The target is a four helix bundle protein from a Chloroflexota bacterium.

Target sequence: MSDYRNLKVWYQTLDFVARVYEITSEFPAREQYGLTSQIRRAATSIALNIAEGATSGYNSEYARFLRIAIRSANEVSAGFEIAKRLKFCSSEDAQSQINAADHIAAMLQALIKSLGKVSENQELYDATSFPQEHLEIIDE

Starting nanobody, numbered sequentially along the chain: EVKLVESGGGLVQPGGSLRLSCAASGSNSRLSWMGWYRQTPGKQRDLVADIHYLGIARYGDSVKGRFTISRDNTKNTVYLQMNSLKPEDTAVYYCYGSDFDLREYWGQGTQVTVSS

Modelled complex:
């Protein structure tokens, strides 16, 4: 069974989600069910799609879920661009989350690329067995 | 800004051991990942090992089984125990860290030389 808990990008995403919740807690209370909720949903969707893709059993389905995670990362980035323009948080905090979201998206693109190198045979694939040259897989 | 300071490099004979240390200091010196990369002249920096704040470690293929990484979160310090050293391990070893906003920090490097 694939264990996404062996992926560095999994922990980077969890750290990112926690930071998003911290920064969006500074948004005006009137946004609780508006932009705050929308950004938080997009951020958690990144983690959930990594996990669902990793347990799907096929590289093509894994890549599909990772692309959804990338779109969610882009949604977080756009949400913070909106928050920056509306001054819901400091420009520095907004920009740091835009940059972090872009970094997560890039890591997920690299993961997708590594799956393509392995999945040309189209066999059932253990999602915890990734090529080491793109994302270091945690042994043990 | 976070500052990373390495120590523990030096000259050692093949088969010997060294222990590297790296301390993080400065404002917001709480780091999610800490670790070590190494570089020989004319080549890219390669991952040696890194370790997450929660204790999850990764190792480069050439050092698995010989090197052990650990960290002390109360001291913001990461350690690399290098055993069974080979001439191929000769390099400048750079401390690496990333914070919870995924910003990256690098130390100045410490030389490790494995030679008879």
């Amino acid at each position: 069974m694939s264990d996404y808990r062996n992926l560095k990008v999994w922990y980077q995403t969890l750290d990112f989600v926690a930071r998003v919740y911290e920064i969006t807690s500074e948004f005006p209370a009137r946004e609780q069910y508006g932009l705050t909720s929308q950004i938080r949903r997009a951020a958690t969707s990144i983690a959930l799609n990594i996990a669902e893709g990793a347990t799907s059993g096929y590289n093509s389905e894994y890549a599909r879920f990772l692309r959804i995670a990338i779109r969610s990362a882009n949604e977080v980035s756009a949400g913070f661009e909106i928050a920056k323009r509306l001054k819901f948080c400091s420009s520095e905090d907004a920009q740091s989350q835009i940059n972090a979201a872009d970094h997560i998206a890039a890591m997920l693109q690299a993961l997708i690329k590594s799956l393509g190198k392995v999945s040309e045979n189209q066999e059932l694939y253990d999602a915890t067995s990734f090529p080491q040259e793109h994302l270091e897989i945690i042994d043990e | 800004e976070v500052k990373l300071v390495e120590s523990g490099g030096g000259l050692v004979q093949p088969g010997g051991s060294l222990r590297l240390s790296c301390a993080a200091s400065g404002s917001n010196s709480r780091l999610s990942w800490m670790g070590w990369y190494r570089q020989t002249p004319g080549k890219q920096r390669d991952l040696v090992a890194d370790i997450h704040y929660l204790g999850i470690a990764r190792y480069g293929d050439s050092v698995k089984g010989r090197f052990t990484i650990s960290r002390d979160n109360t001291k913001n310090t990461v350690y690399l125990q290098m055993n069974s050293l080979k001439p191929e391990d000769t390099a400048v070893y750079y401390c690496y860290g990333s914070d919870f906003d995924l910003r990256e920090y690098w130390g100045q490097g410490t030389q490790v030389t494995v030679s008879s």

Every structure and every effect on binding described here comes from computation, and none has been measured.

Problem: What happens when we change the binder's alanine 57 to threonine, in CDR2?

Solution: The variant ranks better and becomes the working design. The starting nanobody has no reliable placement on the target, but Thr57 now pairs backbone to backbone with target Asp139 and also hydrogen bonds to that backbone through its side chain. Threonine offers a hydroxyl and favors extended conformations, which may help it line up with this target loop.

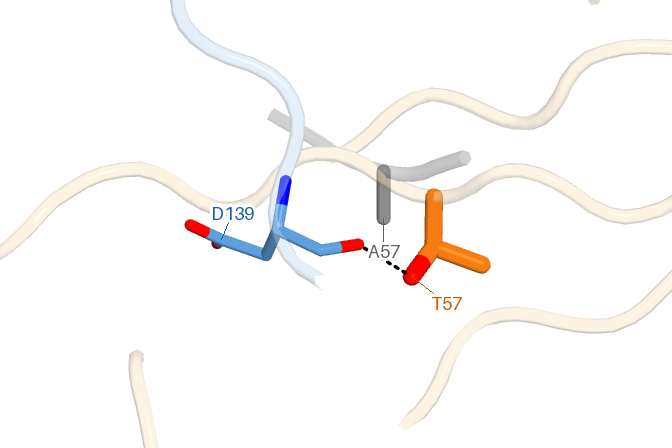
Alanine 57 to threonine beside target Asp139, with the old side chain gray, the new one orange and the target blue. Only one of the repeated predictions is pictured each time, with dashes for its possible hydrogen bonds; a bond that most other predictions lack is treated as absent in the text.

Problem: How does the binder fare with phenylalanine 100 to lysine, in CDR3?

Solution: It ranks worse, so phenylalanine stays. The ring of Phe100 rests against target Asp15, and with lysine the binder can no longer be placed confidently. We might expect lysine to pair with that aspartate, but a broad packing surface seems more useful here than a flexible positive charge.

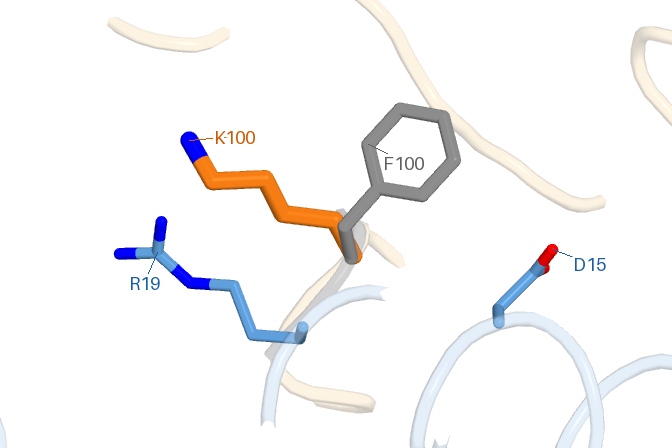
Phenylalanine 100 to lysine, with target Asp15 and Arg19.

Problem: What comes of exchanging aromatic rings in CDR1, tryptophan 33 to phenylalanine?

Solution: This is a predicted gain, and we carry it forward. Trp33 lies against target Lys8 and Ile138. With Phe33 the binder shifts, and the ring meets Lys8, Tyr11 and Gln12 along a target helix. The smaller ring probably fits that surface more easily.

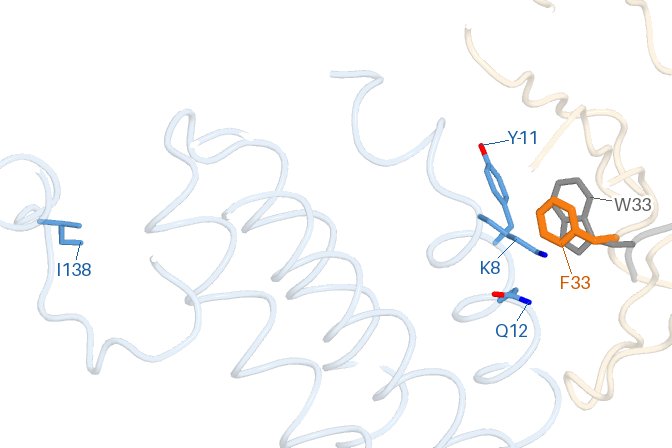
Tryptophan 33 to phenylalanine among target Lys8, Tyr11, Gln12 and Ile138.

Problem: Suppose all three CDRs change together: serine 32 to valine, aspartate 50 to glutamate, aspartate 101 to glycine and glutamate 104 to glutamine. What follows?

Solution: The variant ranks far worse and is dropped. In the working design, Asp50 forms a salt bridge with target Lys8, while Asp101 forms one with target Arg19 and hydrogen bonds to target Gln97. Ser32 and Glu104 only graze target Asp15 and His103, respectively. The variant has no dependable binding mode. Disturbing the two aspartates is a plausible cause, though the four substitutions cannot be separated.

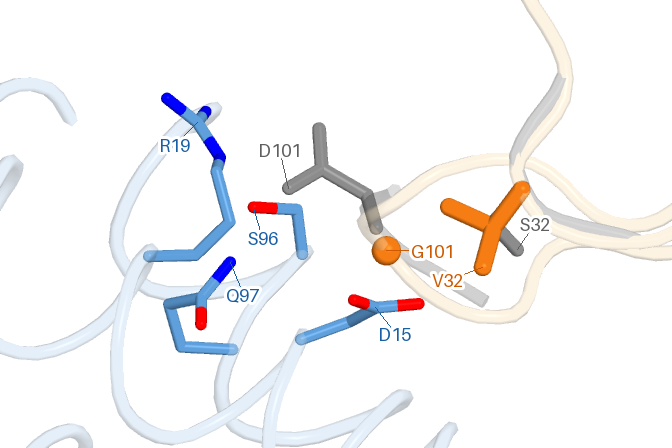
Aspartate 101 to glycine and serine 32 to valine, laid onto the earlier pose, with target Asp15, Arg19, Ser96 and Gln97.

Problem: And what of aspartate 101 to tryptophan alone, in CDR3?

Solution: The predicted loss is large, and Asp101 stays. Its links to target Arg19 and Gln97 disappear, and no convincing complex remains. A bulky indole probably cannot fit where a small polar group meets these helices.

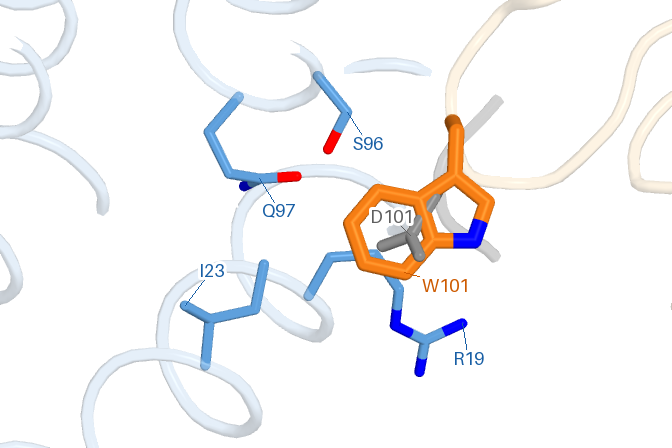
Aspartate 101 to tryptophan, with target Arg19, Ile23, Ser96 and Gln97.

Problem: Where does a variant rank with leucine 54 to glutamine in CDR2 and glutamate 104 to lysine in CDR3?

Solution: It ranks far worse, leaving the working design unchanged. Binder position 54 has no lasting contact before or after, and position 104 just brushes target His103 in both. The binder does shift, perhaps in response to the charge reversal, but these contacts do not explain the loss.

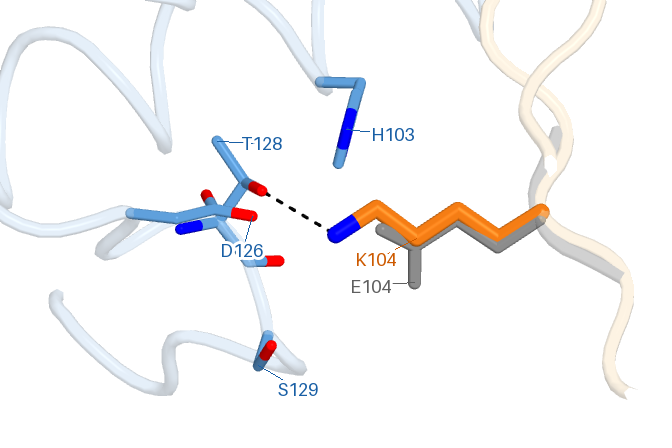
Glutamate 104 to lysine, with the old binder laid onto the new pose, near target His103, Asp126, Thr128 and Ser129.

Problem: What if leucine 54 to glutamine comes with isoleucine 56 to proline, both in CDR2?

Solution: This pair ranks better, and both enter the working design. Gln54 still has no steady partner, and Pro56 sits against target Tyr11 as isoleucine does. Proline may stiffen the loop while preserving that packing, although its effect is not isolated. Since Gln54 is tolerated here, suspicion for the previous loss falls on binder Lys104.

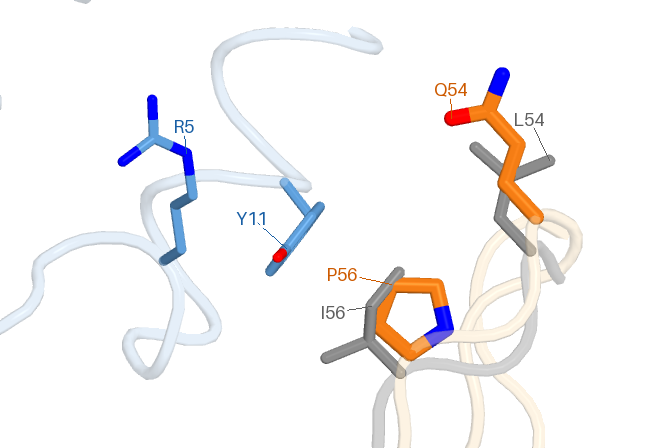
Isoleucine 56 to proline and leucine 54 to glutamine, with target Arg5 and Tyr11.

Problem: What do we expect from leucine 31 to methionine in CDR1 and tyrosine 53 to arginine in CDR2?

Solution: Together they give a predicted gain and are kept. Neither new residue holds a steady contact, and Tyr53's light touch on target Asp15 is gone. The binder instead settles differently. Its Arg30 gains a salt bridge with target Glu22, while approaching the like charge of target Arg19, and its Ser32 presses against Asp15. Binder Arg58 and Tyr96 give up packing and a hydrogen bond, respectively, with target Lys8, and binder Leu102 leaves target Gln12. The benefit therefore appears indirect.

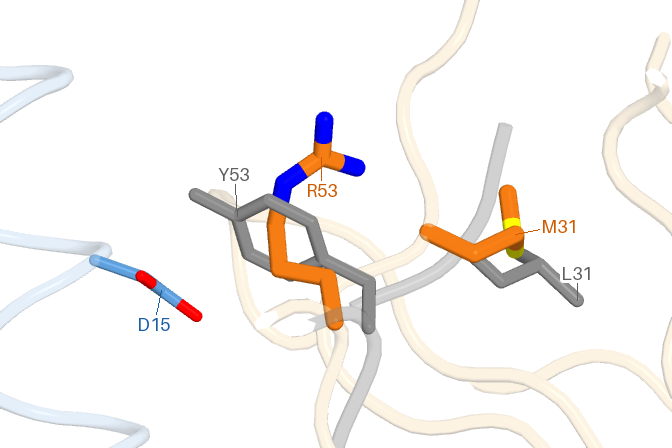
Tyrosine 53 to arginine and leucine 31 to methionine, with target Asp15.

Problem: How does CDR3 take serine 98 to glutamate, aspartate 99 to asparagine, phenylalanine 100 to tryptophan and arginine 103 to alanine?

Solution: The variant ranks better, so all four carry forward. Where Ser98 has no stable contact, Glu98 forms a salt bridge with target Lys8 and both packs against and hydrogen bonds to target Gln12. Trp100 covers target Asp15 and Arg19, as phenylalanine does, and adds Ala18. Position 99 remains unengaged, and Ala103 loses a faint contact with target Ser96. Elsewhere, binder Arg53 now packs and pairs its charge with Asp15, and binder Pro56 reaches target Ile138. The longer acid and wider ring are likely contributors, but neither is tested alone.

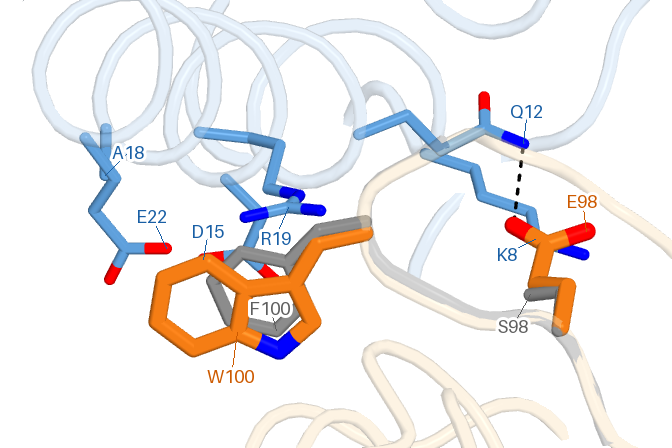
Phenylalanine 100 to tryptophan and serine 98 to glutamate, with the old binder laid onto the new pose, beside target Lys8, Gln12, Asp15, Ala18 and Arg19.

Problem: What is the effect of arginine 58 to histidine in CDR2 with aspartate 101 to threonine in CDR3?

Solution: A large predicted loss results, and neither is kept. Arg58, despite lying near the positive target Lys8, stretches along target Glu136, Ile137 and Ile138 and forms a salt bridge with Glu136. His58 instead meets Lys8 and hydrogen bonds to the backbone of target Asn6. Thr101 loses aspartate's bonds to target Arg19 and Gln97 and merely skims Ser96 and Ala100. As the binder moves, its Arg30 and Ser32 also part from target Glu22 and Asp15. Losing hold of both loop and helices probably explains the drop.

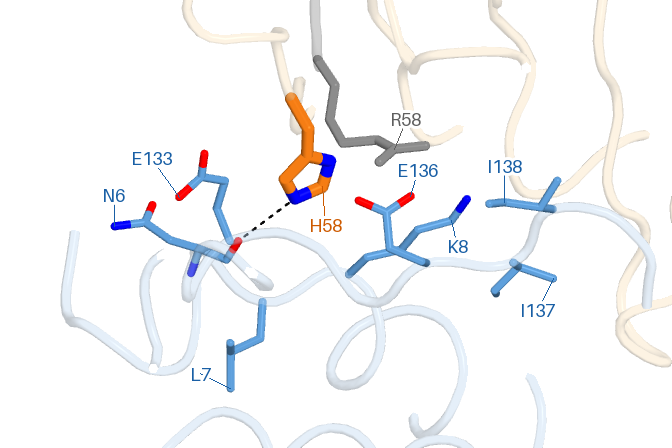
Arginine 58 to histidine, with target Asn6, Lys8, Glu136, Ile137 and Ile138.

Problem: How does aspartate 101 to glutamine compare with the working design?

Solution: It ranks about the same, and Asp101 is retained. Gln101 keeps the hydrogen bond to target Gln97 and the packing against Ser96, and it leans on target Arg19 without a salt bridge. Binder Leu102 also gains contact with target Met107, which may compensate. The negative charge thus seems dispensable if a suitably sized polar side chain still reaches Gln97.

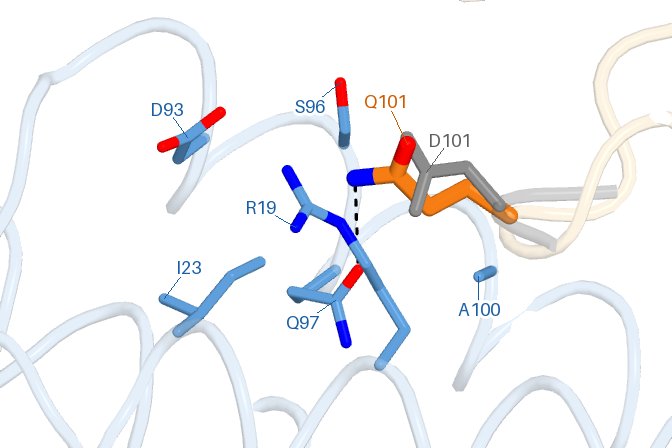
Aspartate 101 to glutamine, with target Arg19, Ser96 and Gln97.

Problem: One residue further along CDR3, what does leucine 102 to aspartate do?

Solution: It ranks far worse and is set aside. Leu102 nestles against target Gln12, His103 and Ile104, whereas the variant cannot be positioned with any certainty. Aspartate probably removes nonpolar packing and puts a charge where it would be partly cut off from water.

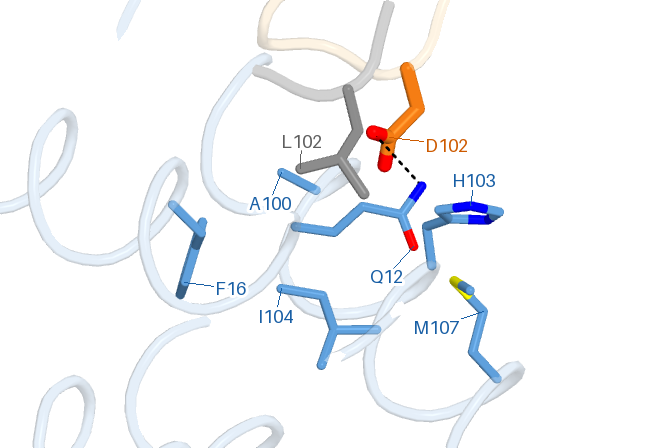
Leucine 102 to aspartate among target Gln12, Phe16, His103, Ile104 and Met107.

Problem: Take histidine 52 to arginine and tyrosine 59 to arginine in CDR2, plus glutamate 98 to aspartate and leucine 102 to tryptophan in CDR3. How do they fare?

Solution: They bring a large predicted loss, and the working design stands. His52 lies against target Tyr11 and hydrogen bonds to target Asp15, while the backbone of Tyr59 bonds to target Asp139. Glu98 engages target Lys8 and Gln12, and Leu102 packs between the target helices. No trustworthy pose survives the substitutions. The shorter acid may fall short and the larger side chains may crowd their sites, but the blame cannot be assigned.

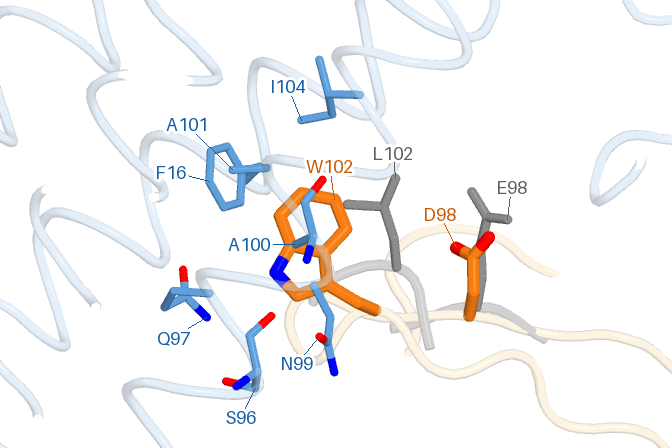
Leucine 102 to tryptophan and glutamate 98 to aspartate, laid onto the earlier pose, with target Phe16, Gln97, Ala100 and Ile104.

Problem: What happens with serine 32 to tyrosine in CDR1 and arginine 53 to tyrosine in CDR2?

Solution: The pair ranks far worse and is discarded. Both original residues pack against target Asp15, Ser32 adding a hydrogen bond and Arg53 a salt bridge. The variant finds no well-defined position. Earlier working designs accommodate Tyr53, so crowding at position 32 is a reasonable suspect, though the lost salt bridge may matter too.

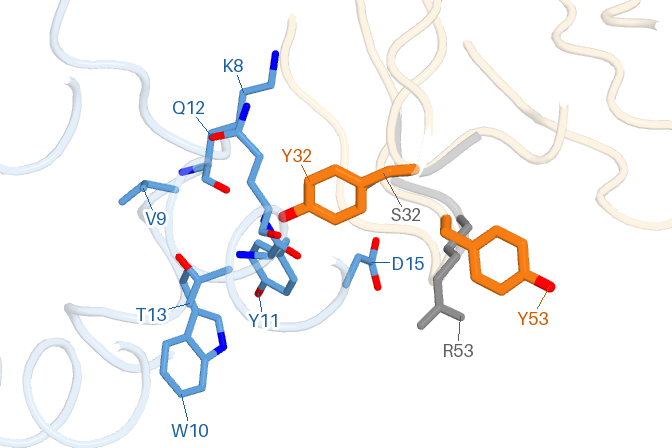
Serine 32 to tyrosine and arginine 53 to tyrosine, laid onto the earlier pose, with target Lys8, Tyr11, Gln12 and Asp15.

Problem: Across the three CDRs, what results from phenylalanine 33 to leucine, arginine 53 to proline, tyrosine 59 to serine and leucine 102 to valine?

Solution: The predicted loss is large, and none is adopted. With no credible complex, the variant lacks Phe33's packing against target Lys8, Tyr11, Gln12 and Ile138, Arg53's salt bridge to target Asp15, Tyr59's backbone bond to target Asp139 and Leu102's fit against the helices. Smaller side chains may leave gaps and proline may distort CDR2, but their separate effects are unknown.

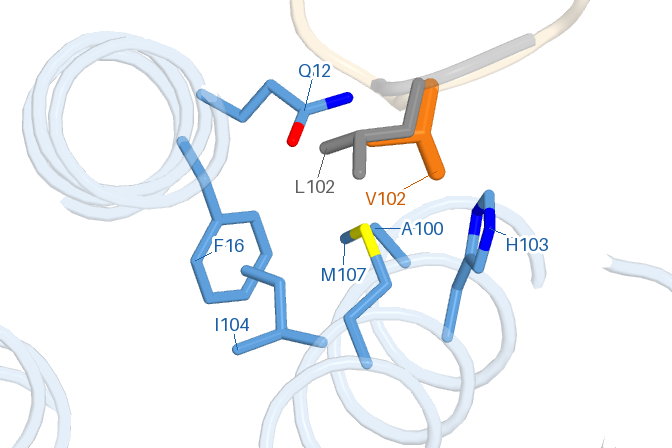
Leucine 102 to valine, laid onto the earlier pose, with target Gln12, Phe16, His103 and Ile104.

The best design overall is the working design that results from the four joint CDR3 substitutions. It carries Met31, Phe33, Arg53, Gln54, Pro56, Thr57, Glu98, Asn99, Trp100 and Ala103, ranks far better than the start and has a confidently predicted interface.

Its sequence is: EVKLVESGGGLVQPGGSLRLSCAASGSNSRMSFMGWYRQTPGKQRDLVADIHRQGPTRYGDSVKGRFTISRDNTKNTVYLQMNSLKPEDTAVYYCYGENWDLAEYWGQGTQVTVSS

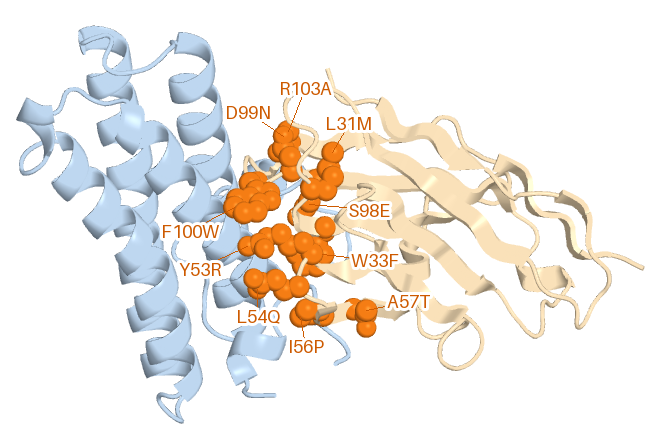
The whole final complex, with the target pale blue, the binder pale orange and side chains that differ from the start as orange spheres.

What, then, does this target want from a binder? Along its helix from Lys8 to Glu22, the predictions favor rings surrounded by complementary charges. Binder Phe33, Pro56 and Trp100 supply the packing. Binder Asp50 and Glu98 pair with target Lys8, and binder Arg30 with target Glu22, while the binder's small Ser32, His52 and Arg53 converge on target Asp15.

Between the helices, the predictions favor a modest polar side chain at binder position 101, aspartate or glutamine, that reaches target Gln97, and a medium hydrophobic one such as leucine at 102. Along the target's terminal loop, they favor backbone hydrogen bonds from binder Thr57 and Tyr59 to Asp139, with binder Arg58 and framework Lys64 pairing with target Glu136 and Asp139, respectively.

Single substitutions argue against lysine at binder position 100, tryptophan at 101 and aspartate at 102, and prefer phenylalanine to tryptophan at 33. With less certainty, the combined variants warn against bulk at 32, histidine at 58, glycine or threonine at 101, resizing 102 and lysine at 104.